# Designing a minibinder against a LytTR-type domain protein

The target is an HTH LytTR-type domain-containing protein from Eubacteriales, and the sequence used here may be just one domain of it.

Target sequence: MMVDMNVGYLPIVTKACTTRVRISDVMMISRNYRKLEIKAESGDFQYYEKLDNIAGCLGRQFYRCSDGIIINFEKVECMKQQSITFSNGCRVELGRDCYLKARKAFTQYLNEQFQQYFR

The binder is a helical miniprotein of 93 residues.

Starting binder sequence: VNPNDANVTPERLLSFLRELHRRFELEDEVKDDAEVLIDTKDPRFLVDIFFDAILQKYGRGGRAGRVISRGLSALENGVAVLEVMERVERYLQ

Structure prediction before any mutation:
Amino acid sequence: MMVDMNVGYLPIVTKACTTRVRISDVMMISRNYRKLEIKAESGDFQYYEKLDNIAGCLGRQFYRCSDGIIINFEKVECMKQQSITFSNGCRVELGRDCYLKARKAFTQYLNEQFQQYFR
Amino acid sequence: VNPNDANVTPERLLSFLRELHRRFELEDEVKDDAEVLIDTKDPRFLVDIFFDAILQKYGRGGRAGRVISRGLSALENGVAVLEVMERVERYLQ
Repeated sequence: MMVDMNVGYLPIVTKACTTRVRISDVMMISRNYRKLEIKAESGDFQYYEKLDNIAGCLGRQFYRCSDGIIINFEKVECMKQQSITFSNGCRVELGRDCYLKARKAFTQYLNEQFQQYFR
Repeated sequence: VNPNDANVTPERLLSFLRELHRRFELEDEVKDDAEVLIDTKDPRFLVDIFFDAILQKYGRGGRAGRVISRGLSALENGVAVLEVMERVERYLQ
């Protein structure tokens, strides 16, 4: 039985460049006014786009903890003290409500993966 | 998608956005990025970007700020983008 891996890219178009970011490399997406800010293993990107336009192409490992923040649970190393540390060592502080929602969801995500291991 | 937005051509939209850039002295990045996106992004979003940039620079409290704020509200409420552009153009004259 083959696991269906969603391997996709986000296209990023600005005057300076046209590029793509592998979705599996994305750690966090945040909205800043009319731009998206993407933190990825391959680097950081900013471009004009609506978060809602891309949210549907993100896999189940992505969690939207607020109107403007999406987190890739596969890239989270640790959540503590209202902060997320990602696999590359980057640390981001969240608002309390966003953090509490994200931490609860992350705990459930990890528990489901652990149970899958013993299946 | 608003069905009345189909009558906004890239040329008509770009003329409007360039006039906003000039009139309100917006950063070149806003204009430059919009120019590369003109054929692929929703006209409604492109107008929204410029209105937001104007409000960030000048605030909502003056006469221009009130006109632009009403334009943003109209976009949010589904008013056709060409109608919103024409309302703002009348103010700019």

The site on the target comprises V13, T14, K35 and Y48 in strands, and K15, Y33, R34, E49 and K50 in loops. It mixes positively charged side chains with aromatic and aliphatic surface. The binder meets it mainly through helices 2 and 3, with its E29 and K41 forming salt bridges to the target's K35 and E49, respectively.

All structures and binding outcomes described here come from computation, not from measurement. Each variant carries one edit and is compared with the parent sequence, meaning the best design up to that point.

## Nonpolar contacts on helices 2 and 3

L37F, in helix 2 of the binder, is predicted to strongly disfavor binding to the target. The leucine rests against the target's V13, a pairing of two aliphatic side chains. With phenylalanine, the binder cannot be placed reliably on the target. The ring is just as nonpolar, but its bulk and flat shape may suit the space poorly.

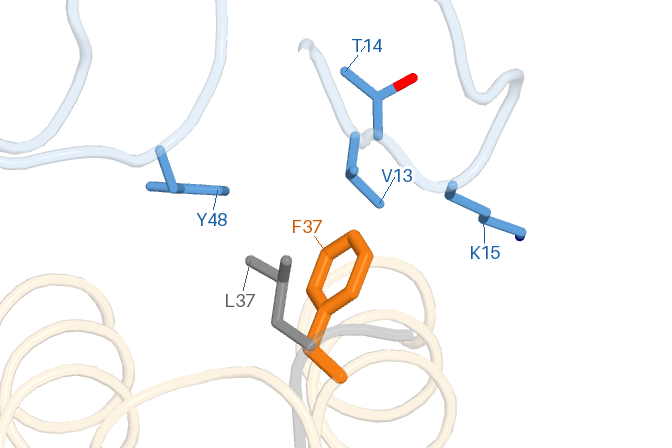
The binder's L37F edit near target V13, T14, K15 and Y48, with the old side chain in gray, the new one in orange and target residues in blue. The close-ups each come from a single predicted structure, whose polar contacts are dashed; only those that persist from model to model count as bonds in the text.

Should the binder carry F45N, its predicted affinity falls sharply. In helix 3, F45 lies across the target's Y48, E49 and K50, and the asparagine variant has no trustworthy bound arrangement. Even charged residues have nonpolar carbons in their side chains, and a small polar amide probably cannot cover such a surface as a broad ring does.

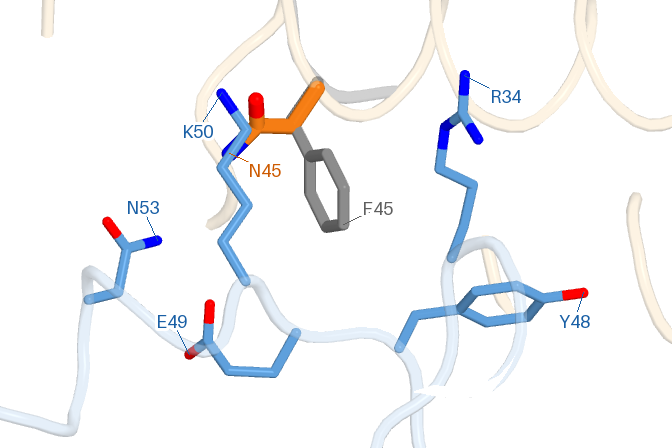
F45N, laid onto the earlier design's pose, with target R34, Y48, E49 and K50.

## The acidic face of helix 3

The D52E variant's predicted affinity stays about level with that of the parent sequence. The binder's D52 touches the target's R34 and forms a salt bridge with it, an attraction between opposite charges. Glutamate keeps both interactions and also reaches the target's Y33. The position seems to tolerate a longer acid, but the added contact brings no clear benefit, and the edit is not kept.

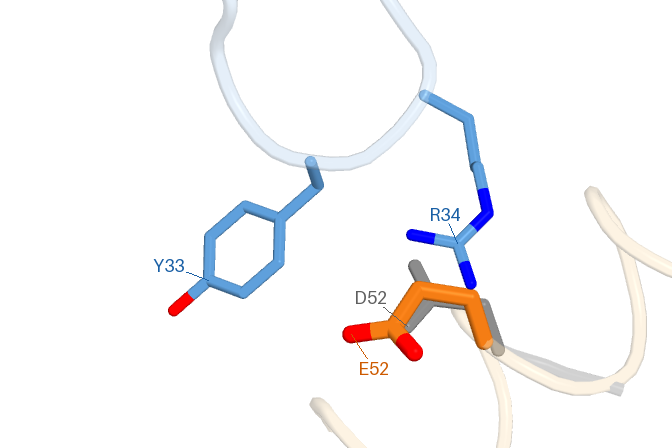
D52E beside target Y33 and R34.

Were the binder to take on D48N, the expected result would be a large loss of binding. One helical turn from D52, the binder's D48 also lies against the target's R34 and pairs with its charge. Asparagine preserves the contact but loses the salt bridge. Because the two side chains are nearly the same size, this comparison points to the negative charge as important.

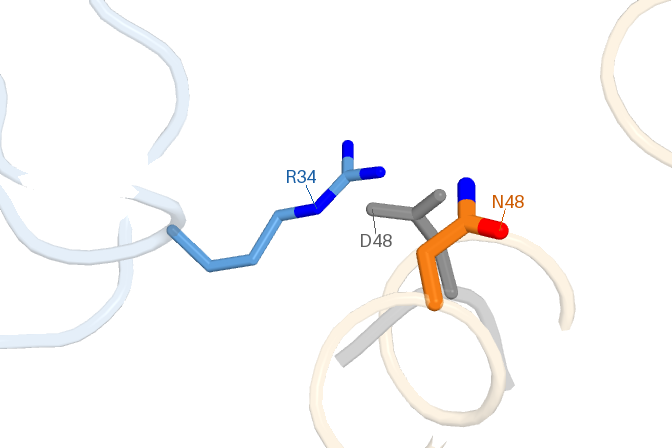
D48N beside target R34.

If D48E is made, the binder is predicted to bind the target worse, though the drop is less severe than with asparagine. Glutamate retains the salt bridge to the target's R34 but no longer nestles against it, while the binder's E76 gains a salt bridge to that arginine. Charge alone appears insufficient: the shorter aspartate probably holds it at a better distance.

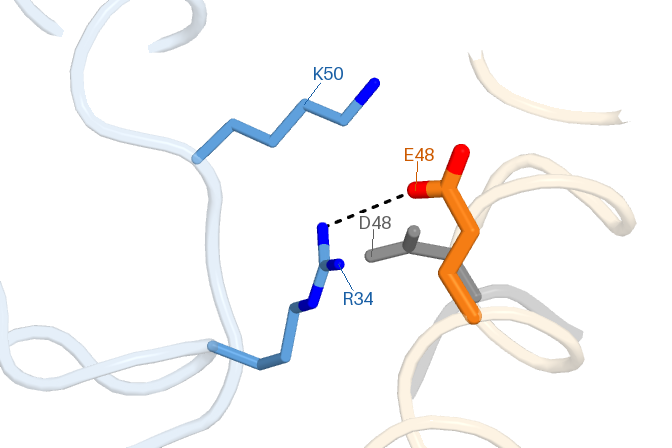
D48E with target R34 and K50.

## Helix 2 at the target's backbone

D33L is likely to be highly detrimental to binding, relative to the parent sequence. The binder's D33 sits against the target's T14 and Y48 and makes a hydrogen bond to the backbone of K15. With leucine, the model finds no dependable complex. A hydrocarbon side chain cannot make that bond, and burying a backbone polar group without a partner is generally costly.

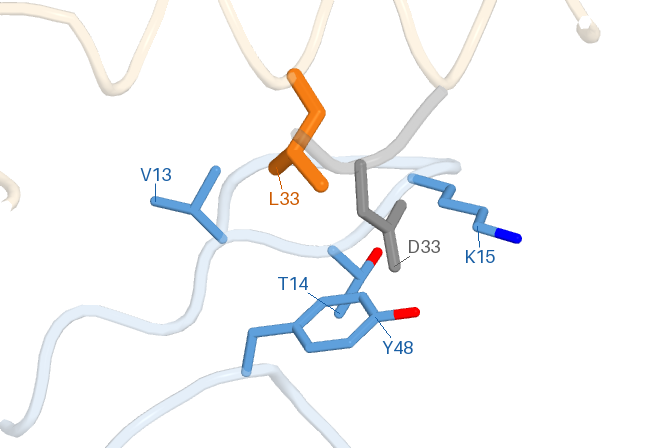
D33L among target V13, T14, K15 and Y48.

D33P, at the same binder position, is computed to weigh heavily against binding. Again the placement on the target becomes uncertain. Proline can distort a helix, but it also shares leucine's inability to hydrogen-bond through its side chain. Losing the link to the target's K15 backbone is a plausible explanation for both results.

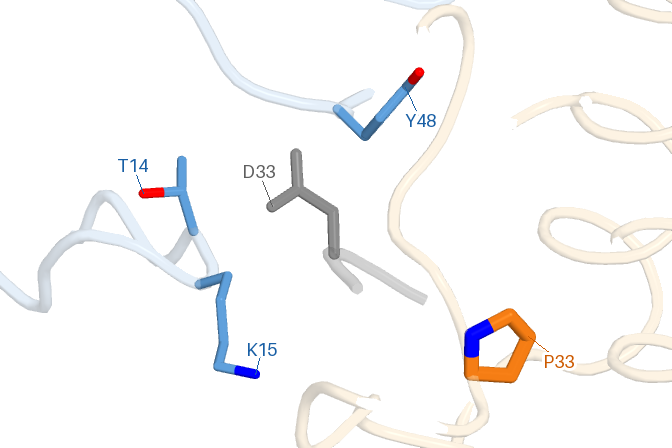
D33P, laid onto the earlier design's pose, with target T14, K15 and Y48.

## Nonpolar side chains near the target's R34

Should the binder carry I49F, its affinity is expected to drop steeply. I49, in helix 3, fits against the target's R34 and Y48. An aromatic ring can in principle stack with either arginine or tyrosine, yet this variant yields no convincing bound structure. The space may accommodate a compact branched side chain more readily than a rigid ring.

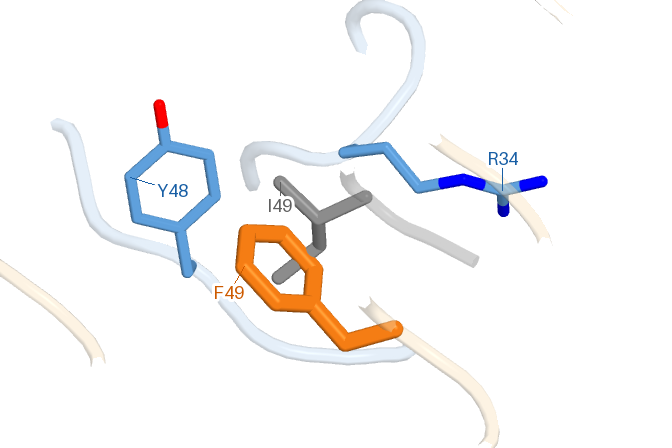
I49F beside target R34 and Y48.

The L72M variant's predicted affinity rises above that of the parent sequence. This position lies in helix 4 of the binder, and both leucine and methionine only graze the target's R34, so the contacts do not explain the gain. Flexible, unbranched methionine might settle more easily at the edge of the interface, but that is conjecture. L72M is carried forward into the parent sequence.

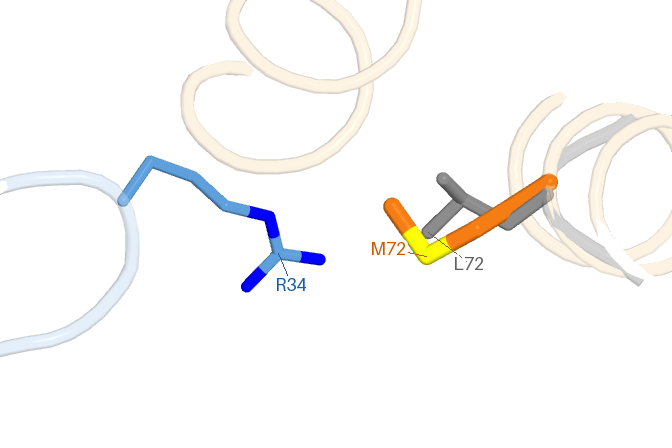
L72M near target R34.

## Across helices 2 and 3

Were the binder to take on D32T, predicted binding would suffer greatly. D32, in helix 2, leans against the target's K15, and the threonine variant cannot be positioned with confidence. Although D32 forms no salt bridge, its negative charge may still complement the nearby lysine. Threonine also branches close to the backbone, which suits helices poorly, and this edit cannot separate the two effects.

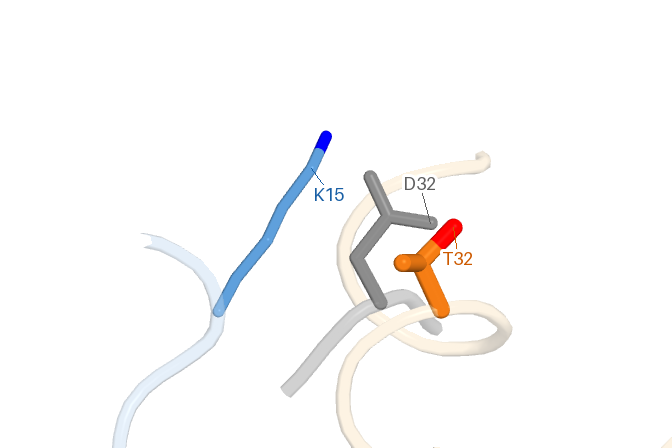
D32T beside target K15.

If F45L is made, the binder is expected to bind far worse. The ring that spans the target's Y48, E49 and K50 gives way to a smaller aliphatic group, and the modelled complex becomes unreliable. Unlike asparagine, leucine is nonpolar, so hydrophobicity alone does not seem to satisfy this position.

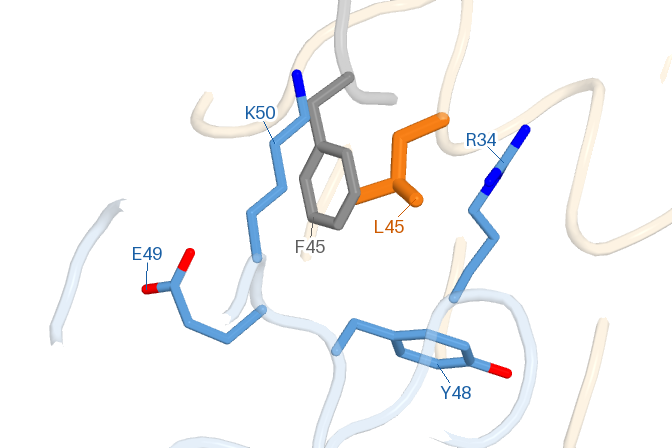
F45L with target R34, Y48, E49 and K50.

L37K is likely to be very damaging to binding, compared with the parent sequence. It puts a charge where leucine meets the target's nonpolar V13, and no credible binding pose emerges. Taken with L37F, this suggests that the position needs both nonpolar character and something close to leucine's shape.

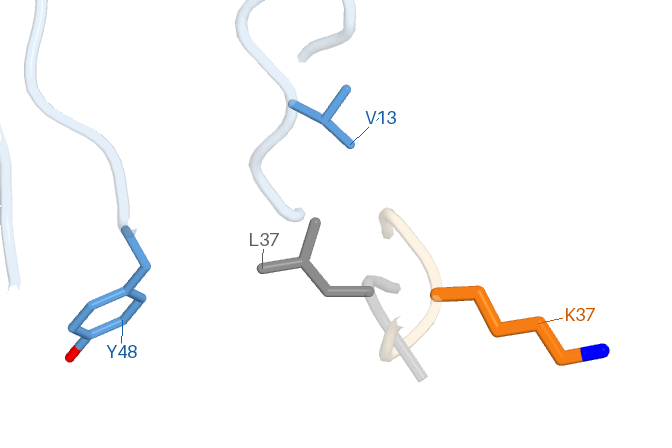
L37K, laid onto the earlier design's pose, with target V13 and Y48.

D48W, in helix 3 of the binder, is predicted to be strongly unfavorable for binding. Tryptophan replaces the acid that pairs with the target's R34, leaving the binder's placement in doubt. Indole rings often lie well against arginine, but here a bulky neutral group apparently cannot stand in for a short charged one.

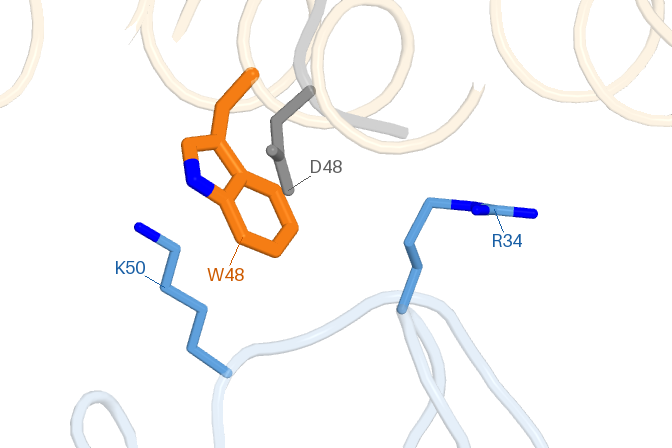
D48W with target R34 and K50.

Should the binder carry F45I, its computed affinity falls a long way. Isoleucine replaces the ring lying over the target's Y48, E49 and K50, and once more there is no reliable complex to inspect. Asparagine, leucine and isoleucine are all smaller than phenylalanine and all lack its flat aromatic face, so size, shape or both probably matter.

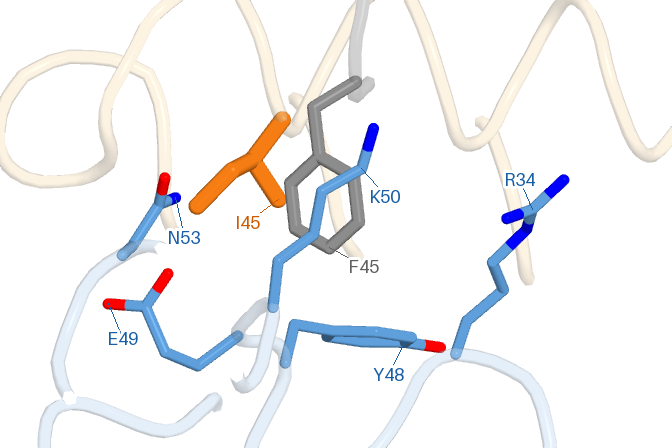
F45I with target R34, Y48, E49 and K50.

The V30I variant's predicted affinity sinks far below that of the parent sequence. In helix 2, the binder's V30 only brushes the target's Y48, whereas isoleucine makes fuller contact. Meanwhile the binder's D48 no longer lies snugly against the target's R34 and gains a salt bridge to K50. The extra methyl group may nudge the interface out of its preferred fit, which would make the new contacts a poor trade.

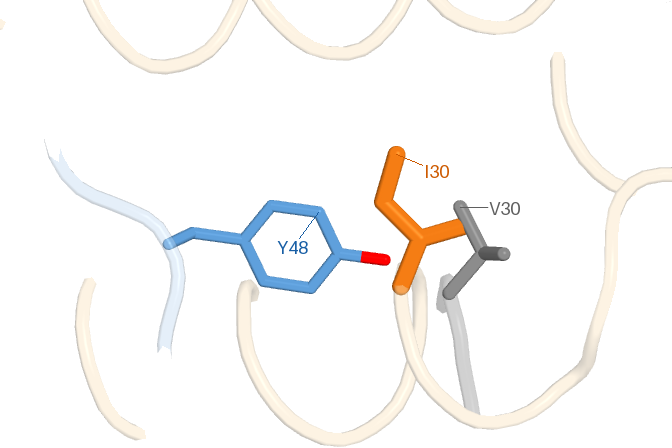
V30I beside target Y48.

## Helix 3 along the target's Y33 and R34

Were the binder to take on D48Q, the predicted result would be a steep decline in binding. Glutamine still touches the target's R34, and the binder's F45 now does too, but the salt bridge from position 48 is gone. All three neutral replacements fare far worse than aspartate, while glutamate loses less. That pattern suggests charge matters most here, with length second.

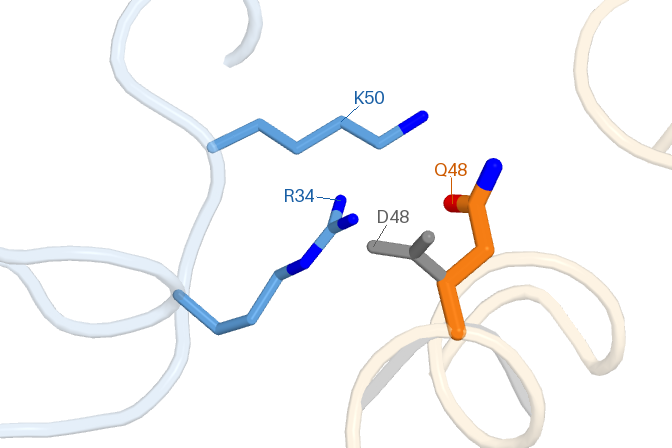
D48Q with target R34 and K50.

If Q56R is made, the binder is predicted to bind the target better. Glutamine and arginine both rest against the target's Y33, and in the variant the binder's F45 gains contact with the target's R34. Arginine's flat, positive tip can interact favorably with an aromatic ring, which may explain the gain. The new F45 contact could contribute, though it also appears in D48Q without rescuing that variant. Q56R is carried forward.

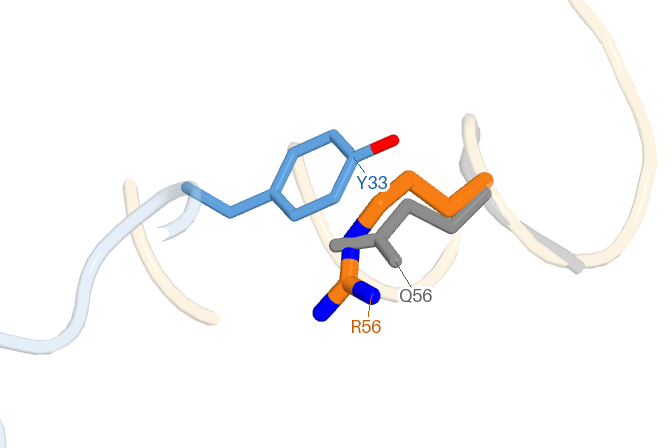
Q56R beside target Y33.

## The interface as a whole

The best design combines L72M and Q56R. Its predicted binding is far better than that of the starting sequence, and its interface is modelled with confidence.

Final binder sequence: VNPNDANVTPERLLSFLRELHRRFELEDEVKDDAEVLIDTKDPRFLVDIFFDAILRKYGRGGRAGRVISRGMSALENGVAVLEVMERVERYLQ

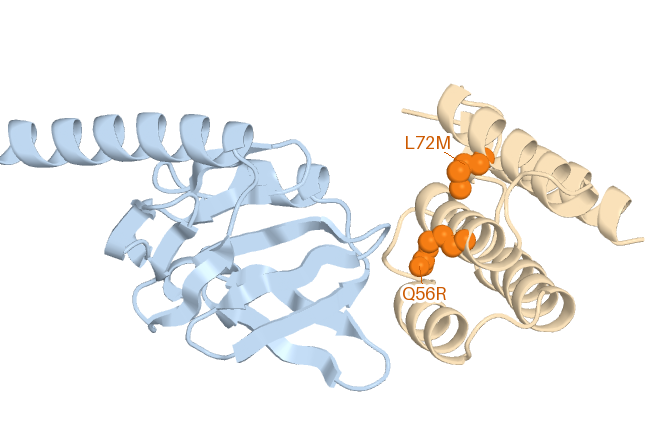
The whole final complex, with the target in pale blue, the binder in pale orange and the side chains that differ from the start as orange spheres.

The predictions favor a binder that surrounds the target's R34 with a short acid at position 48, either aspartate or glutamate at 52, and compact isoleucine at 49. They favor phenylalanine at 45, spread over the target's Y48, E49 and K50. On helix 2, they prefer leucine at 37 against the target's V13, aspartate at 32 beside K15, and aspartate at 33 to hydrogen-bond with the K15 backbone.

At the edges, the predictions favor arginine at binder position 56 against the target's Y33, and methionine at 72. The binder's E29 and K41 salt bridges persist, as does V36 against the target's T14 and K15, but no variant tests their importance.

The changes to avoid, on these predictions, are removing the charge at binder position 48, losing the hydrogen bond at 33, shrinking the side chain at 45, introducing a charge at 37, and adding bulk at 30, 37 or 49. Extra contacts alone are a poor guide, since this target appears to reward a close match in shape and charge.